Scientist: The binder covers a short, methionine-rich helix on its target, along with nearby loops and a bit of strand. The target is a protein of the polyketide cyclase / dehydrase and lipid transport family, or possibly one domain of it.

Target sequence: MTYEHGQQPHQHVRTHAGESAPFHFENRWRVNARLADVWSVLSEIESWPQWWPGLPVAVPADDEIVPGSRADIQVDSPIGVTLSFGIELQDTDPPNFVMFSAAGDLRGTGVWSLQQTGPITTISSVWCVTTRRMSIRMMRPVATWMHSRVMSAGHHGLVARLNRLMP

Starting minibinder: PNKYGYTKEEVLRELKDIAAFFKGFTKEEIKNYVASLPPEDKEELKQIFRLALEDPEIIEEASVAFQEKGVVKNKEELRELFKELIEVN

In silico complex, binder last:
């Protein structure tokens, strides 16, 4: 199996002593919007708190979406547990995908890919992480549900954002 | 840091998040949840509770957090809960 256009297969995180077994999350958003418009909204990382409920902090260290660019992220889970981590872009191919690493409360890698078919843009994400946070490790039985809630909020927020900016 | 690499600040952060997670749980539900964890996660969690019982500052601040979330009524109840949780198999 091979990938084209600079995209690489997702790699499973290798854990270190004291880290959880890996968490693996996949998600897919479908929106009725042009690829370039979706990319424009997603690439404005500093604006994520304006439309993504439960993501109160997104502070880019850099203005560009290029390899080496960094941002600090804070996510509030549905139950009030807060996750703080930094991301660093590893590879990008605007407007098609971004590959990133994460460190902090979560450590690992992820990919967001965008593809347009007709009027629909599909945003696919894969995220493989581990944690040293005991509070997060104990939440494994509900981790999929919590991830789904954060991503569902992001999906609805993205749609609303696109409708306001690109009527 | 202790032998598990936790500072006081890290232990308190974990305990505050744990208090938030257990909001709305009964004492029996908390014990059952901890018992259901994989062994290595269970033992690491128990160590957090032990560290809290050993340090007056940690148990005091944790009791504020657990009371705020309605999990316990006072510090003495929190101590008893942690002692019970450490013994869960």

How do they meet?

Colleague: The binder's first helix faces target Arg133 and Ser135 with acidic side chains, while nonpolar residues gather around target Met134 and Met138. All structures and outcomes here are computed, with nothing measured experimentally.

Scientist: The first round is Leu45Ala. Leu45, in the binder's third helix, rests against target Met134 and Met138. Does the edit weaken or strengthen the grip?

Colleague: Neither; the predicted grip is essentially unchanged, so the starting design stays. Ala45 keeps only the Met138 contact, suggesting that leucine's bulk is dispensable here.

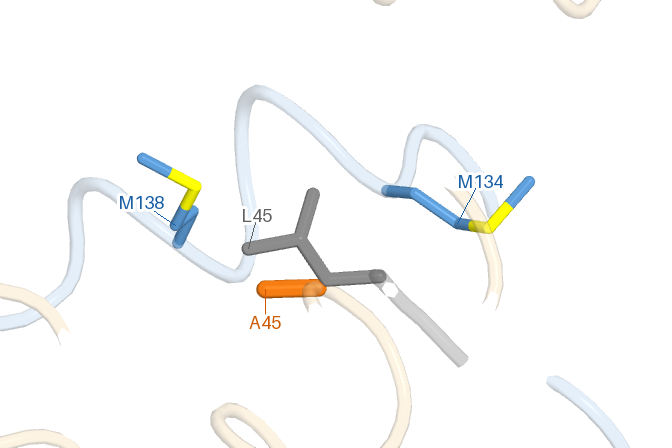
Leu45Ala beside target Met134 and Met138, with the old side chain gray, the new one orange and target residues blue. Only one of the repeated predictions is pictured each time, with dashes for its possible hydrogen bonds; some don't hold up in repeat predictions, and the text doesn't count them.

Scientist: Asp17, in the binder's first helix, touches target Val81, forms a salt bridge with Arg133 and hydrogen-bonds to Ser135. True or false: Asp17Leu and the starting design bind about equally?

Colleague: False; the variant is predicted to bind worse. Leucine still touches Val81 and Ser135 but cannot make either polar bond, which probably explains the decline.

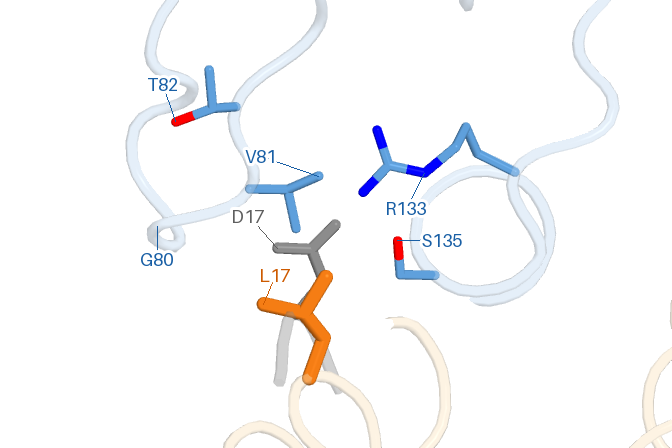
Asp17Leu with target Val81, Arg133 and Ser135.

Scientist: Binder Ile18 lies against target Ser135 and Met138, while Lys27, in the binder's second helix, has no lasting contact. What's the effect of Ile18Met + Lys27Pro?

Colleague: Neutral, as modelled, and neither edit is kept. Met18 loses Ser135 but still meets Met138, so one nonpolar side chain may stand in for another.

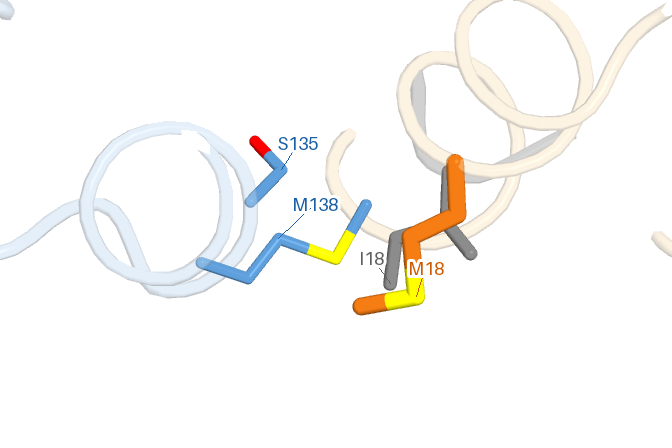
Ile18Met with target Ser135 and Met138.

Scientist: Binder Glu14 pairs with target Arg133 and hydrogen-bonds to Ser135 and the backbone of Met134 and Ser135. Leu37, in a binder loop, touches target Met138. Should we expect Glu14Leu + Leu37Phe to improve binding?

Colleague: No, expect a steep decline. The binder cannot be placed reliably, so its new contacts are unknown. Losing the glutamate's network is a plausible cause, though the larger residue at 37 could contribute.

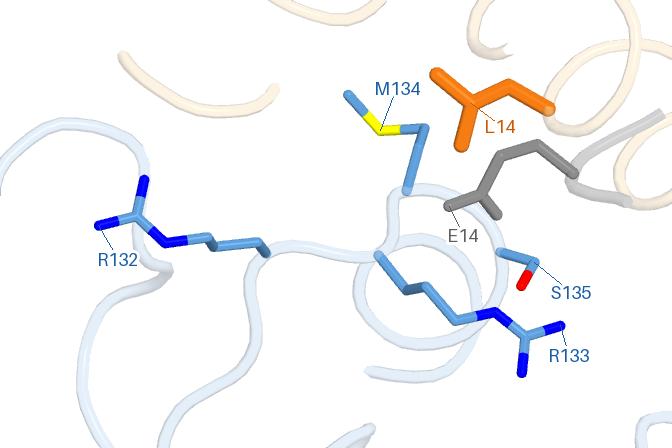
Glu14Leu with target Arg133, Met134 and Ser135.

Scientist: Back to binder Asp17, which meets target Val81, Arg133 and Ser135. Is binding impaired by Asp17Glu?

Colleague: Yes, predicted binding is impaired. Glutamate makes the same kinds of contact, although binder Ile18 loses touch with Ser135. The extra length may fit awkwardly, but the contacts explain little.

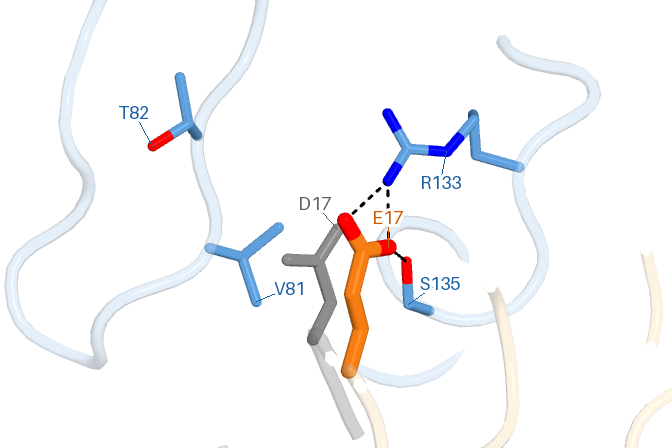
Asp17Glu with target Val81, Arg133 and Ser135.

Scientist: Phe21, in the binder's first helix, nestles among target Ile79, Met138, Met139 and Val142. Does Phe21Leu weaken or strengthen the grip?

Colleague: It strengthens the predicted grip, giving the best design so far. Leu21 keeps Ile79 and Met138. Elsewhere, binder Glu44 gains a salt bridge to target Arg137, and binder Tyr33 leaves target Pro141. The benefit may come from a shift in how the binder sits.

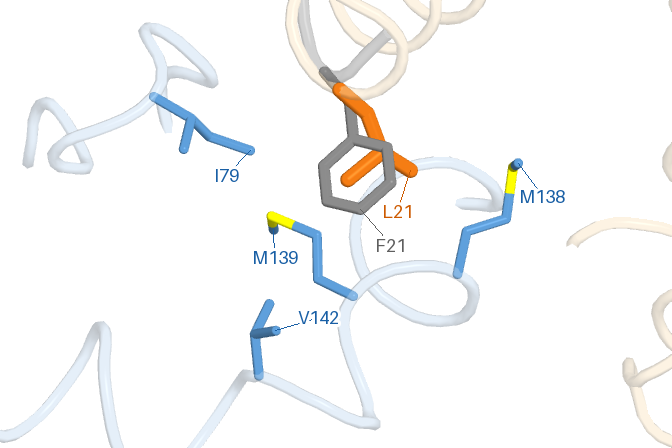
Phe21Leu with target Ile79, Met138, Met139 and Val142.

Scientist: With Leu21 carried forward, Asp17His + Leu45Tyr replaces a partner of target Arg133 and Ser135 and a neighbor of Met134 and Met138. True or false: binding stays about equal?

Colleague: False; computed binding is far worse, and no dependable arrangement emerges. Removing the negative charge, crowding the methionines with tyrosine, or both could be responsible.

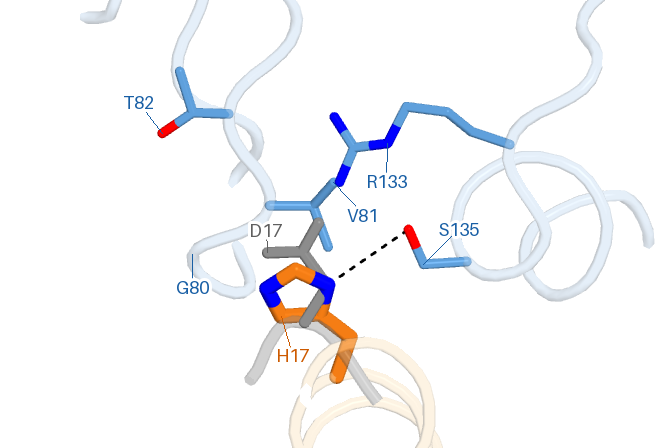
Asp17His with target Val81, Arg133 and Ser135.

Scientist: Arg13, in the binder's first helix, pairs with target Asp105 and bonds to the Thr82 backbone. It also lies against the similarly charged target Arg133, binder Asp17's partner. What's the effect of Arg13Gln + Asp17Thr?

Colleague: Strongly negative, in the prediction. Gln13 touches Arg133 and Thr17 hydrogen-bonds to it, but both positions lose their salt bridges. Neutral contacts seem a poor substitute, though neither edit can be blamed alone.

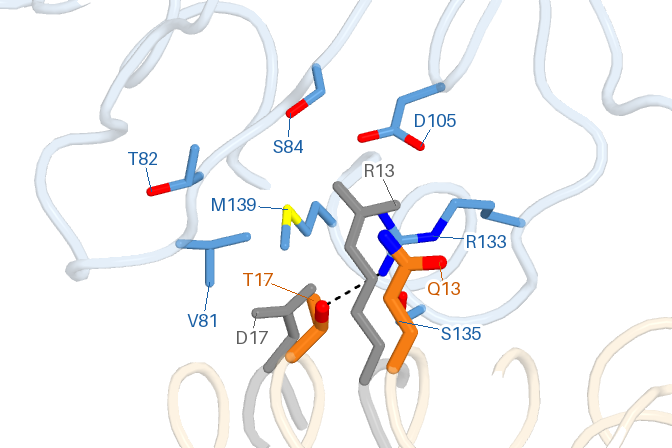
Arg13Gln + Asp17Thr with target Thr82, Asp105, Arg133 and Ser135.

Scientist: Arg13Thr + Glu44Asp changes that same arginine and a third-helix glutamate that touches target Met134 and pairs with Arg137. Should we expect improvement?

Colleague: No, expect a decline. Thr13 only grazes target Arg133, and Asp44 keeps its salt bridge but loses Met134. Binder Asp17 also drops its hydrogen bond to target Ser135. These losses may outweigh gains such as a backbone bond from binder Tyr4 to target Arg132.

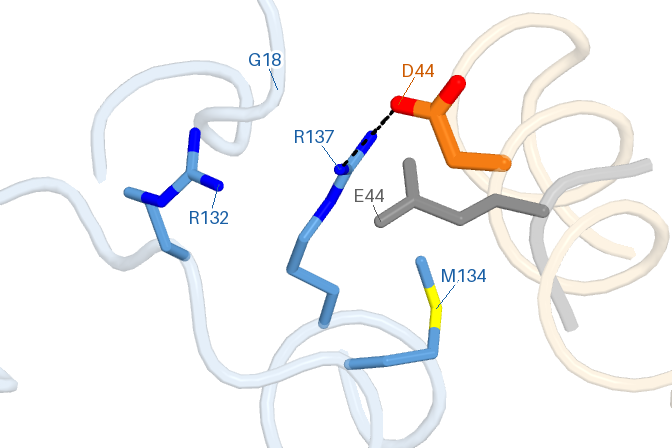
Glu44Asp with target Met134 and Arg137.

Scientist: Tyr33, in the binder's second helix, touches target Met138 and hydrogen-bonds to its backbone. Binder Leu45 still meets target Met134 and Met138. Is binding impaired by Tyr33Asn + Leu45Ala?

Colleague: Not at all; it's predicted to be enhanced, and both edits join the best design so far. Asn33 keeps the backbone bond, Ala45 touches Met134, and binder Phe49 now reaches Met138. The smaller residues may let that ring approach, offsetting the contacts binder Asp17 and Phe22 lose with target Ser135 and Met138, respectively.

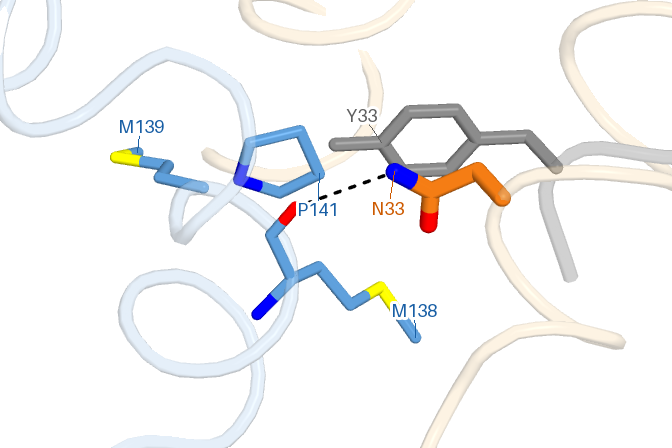
Tyr33Asn with target Met138, Met139 and Pro141.

Scientist: Binder Arg13 now pairs with target Asp105 beside Arg133, and binder Leu21 touches target Ile79, Met138 and Met139. Does Arg13Ile + Leu21Phe weaken or strengthen the grip?

Colleague: It strengthens the modelled grip, so both are carried forward. Phe21 has the same partners as leucine, and Ile13 just brushes Arg133. Relief of charge repulsion might outweigh the lost salt bridge, or the ring might now fill its space better.

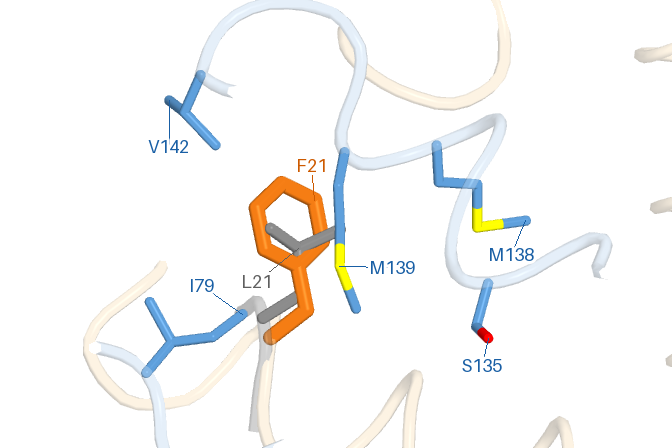
Leu21Phe with target Ile79, Met138 and Met139.

Scientist: Phe21Leu + Glu44Gln changes that ring and the glutamate contacting target Met134 and Arg137. True or false: this variant and the best design so far bind about equally?

Colleague: False; it is predicted to bind far worse. Leu21 keeps the ring's partners. Gln44 trades the salt bridge for a hydrogen bond and touches target Gly18 instead of Met134, which may account for part of the loss.

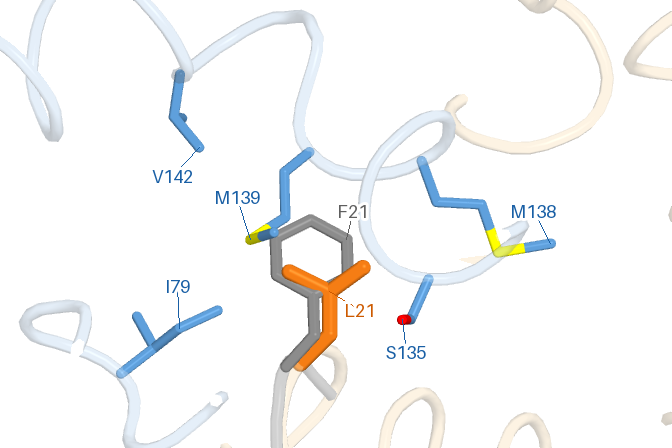
Phe21Leu with target Ile79, Met138 and Met139.

Scientist: Binder Phe21 and Phe49 both meet target Met138, with Phe21 also reaching Ile79 and Met139. What's the effect of Phe21Ser + Phe49Met?

Colleague: Strongly negative, as computed. Ser21 retains only Met139, Met49 scarcely reaches Met138, and binder Glu14 loses its bond to the target's Ser135 side chain. Binder Phe22 picks up both methionines, but apparently cannot replace the lost nonpolar cover.

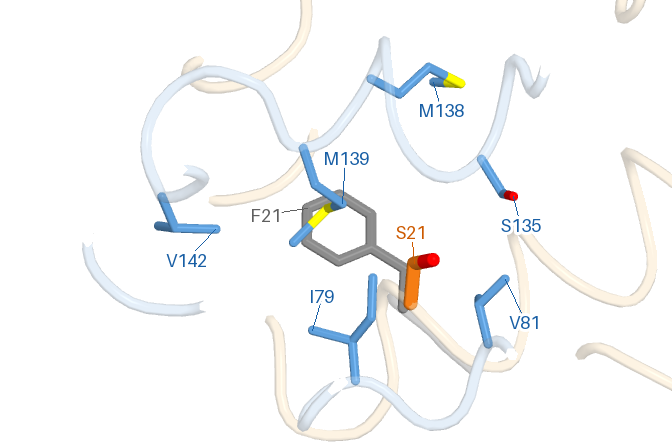
Phe21Ser with target Ile79, Met138 and Met139.

Scientist: Binder Phe22 only skims target Met138, while binder Glu44 meets target Met134 and Arg137. Should we expect improvement from Phe22Tyr + Glu44Arg?

Colleague: No, expect a large decline. Tyr22 settles against Met138, but Arg44 puts a positive charge beside Arg137. Turning attraction into repulsion is the likely cost, although the edits are not separated.

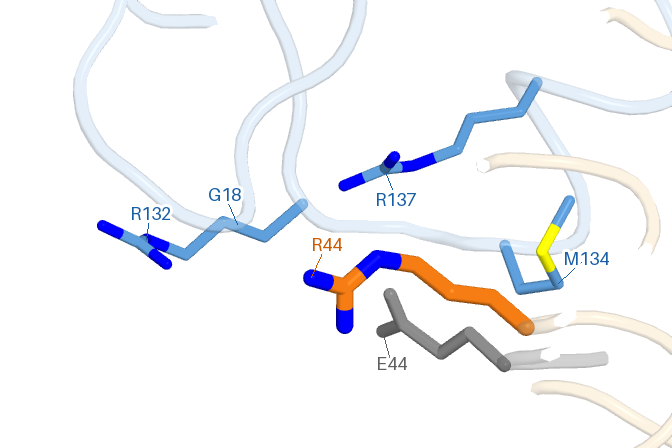
Glu44Arg with target Met134 and Arg137.

Scientist: Is binding impaired by Glu44Gln alone, changing only that partner of target Met134 and Arg137?

Colleague: Yes, the prediction is that it's impaired. Gln44 hydrogen-bonds to Arg137 but loses the salt bridge and Met134, suggesting those contacts matter. The drop was larger with Phe21Leu added, so phenylalanine seems preferable in this design.

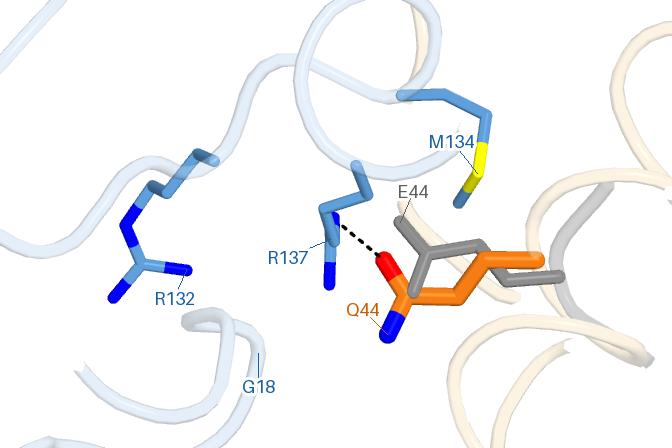
Glu44Gln with target Met134 and Arg137.

Scientist: Binder Ile13 hardly contacts target Arg133, and binder Asn33 bonds to the target's Met138 backbone. Does Ile13Arg + Asn33Arg weaken or strengthen the grip?

Colleague: Neither; the predicted grip is about the same, and the edits are dropped. Arg13 regains target Asp105 and Thr82, while Arg33 bonds to the target backbone at Arg137 and Met138 and touches Pro141. Renewed repulsion near Arg133, and binder Ile18 losing Met138, may cancel those gains.

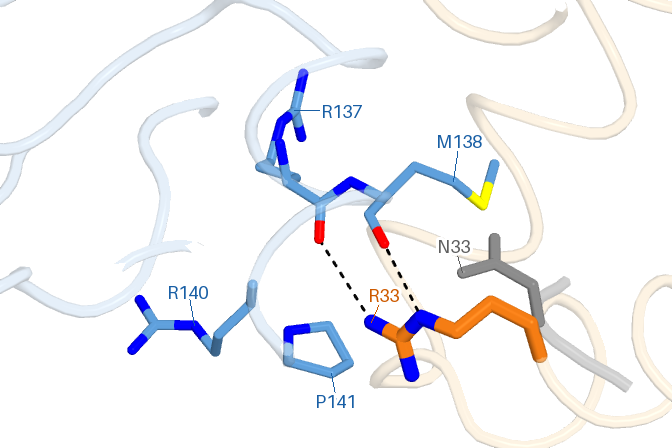
Asn33Arg with target Arg137, Met138 and Pro141.

Scientist: Which design is best overall?

Colleague: The one carrying Arg13Ile + Tyr33Asn + Leu45Ala, with position 21 back at phenylalanine. It is predicted to bind far better than the start, with a confidently modelled interface.

Final sequence: PNKYGYTKEEVLIELKDIAAFFKGFTKEEIKNNVASLPPEDKEEAKQIFRLALEDPEIIEEASVAFQEKGVVKNKEELRELFKELIEVN

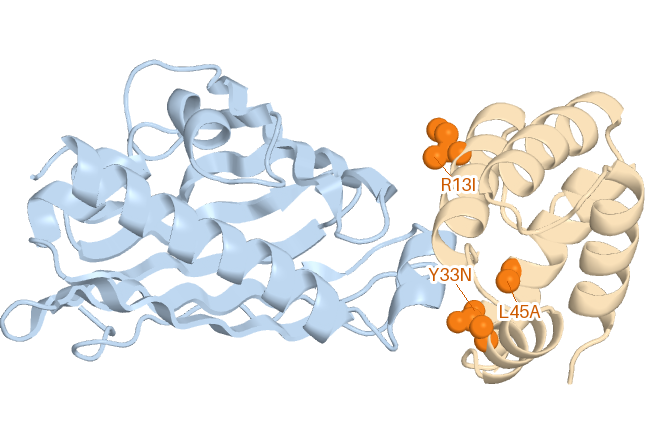
The final complex, with the target pale blue, the binder pale orange and side chains that differ from the start as orange spheres.

Scientist: What does this target want from a binder?

Colleague: The predictions favor acidic side chains around a nonpolar center. Binder Glu14 and Asp17 engage target Arg133, with Glu14 also bonding to the start of the target helix. Binder Asp41 and Glu44 pair with target Arg137. Length appears to count as well as charge, since even glutamate at 17 fares worse.

In the center, binder Ile18, Phe21, Leu37 and Phe49 surround target Met138, while binder Ala45 and Ile48 cover target Met134. Position 21 suits phenylalanine or leucine, depending on the rest of the design. The predictions also favor a compact hydrogen-bond donor at 33 together with a small residue at 45, and they do not require arginine at 13.

They argue against removing the acids at 17 or 44. Judging from paired edits only, they also discourage a nonpolar residue at 14, a small polar one at 21, a positive charge at 44 and a bulky ring at 45.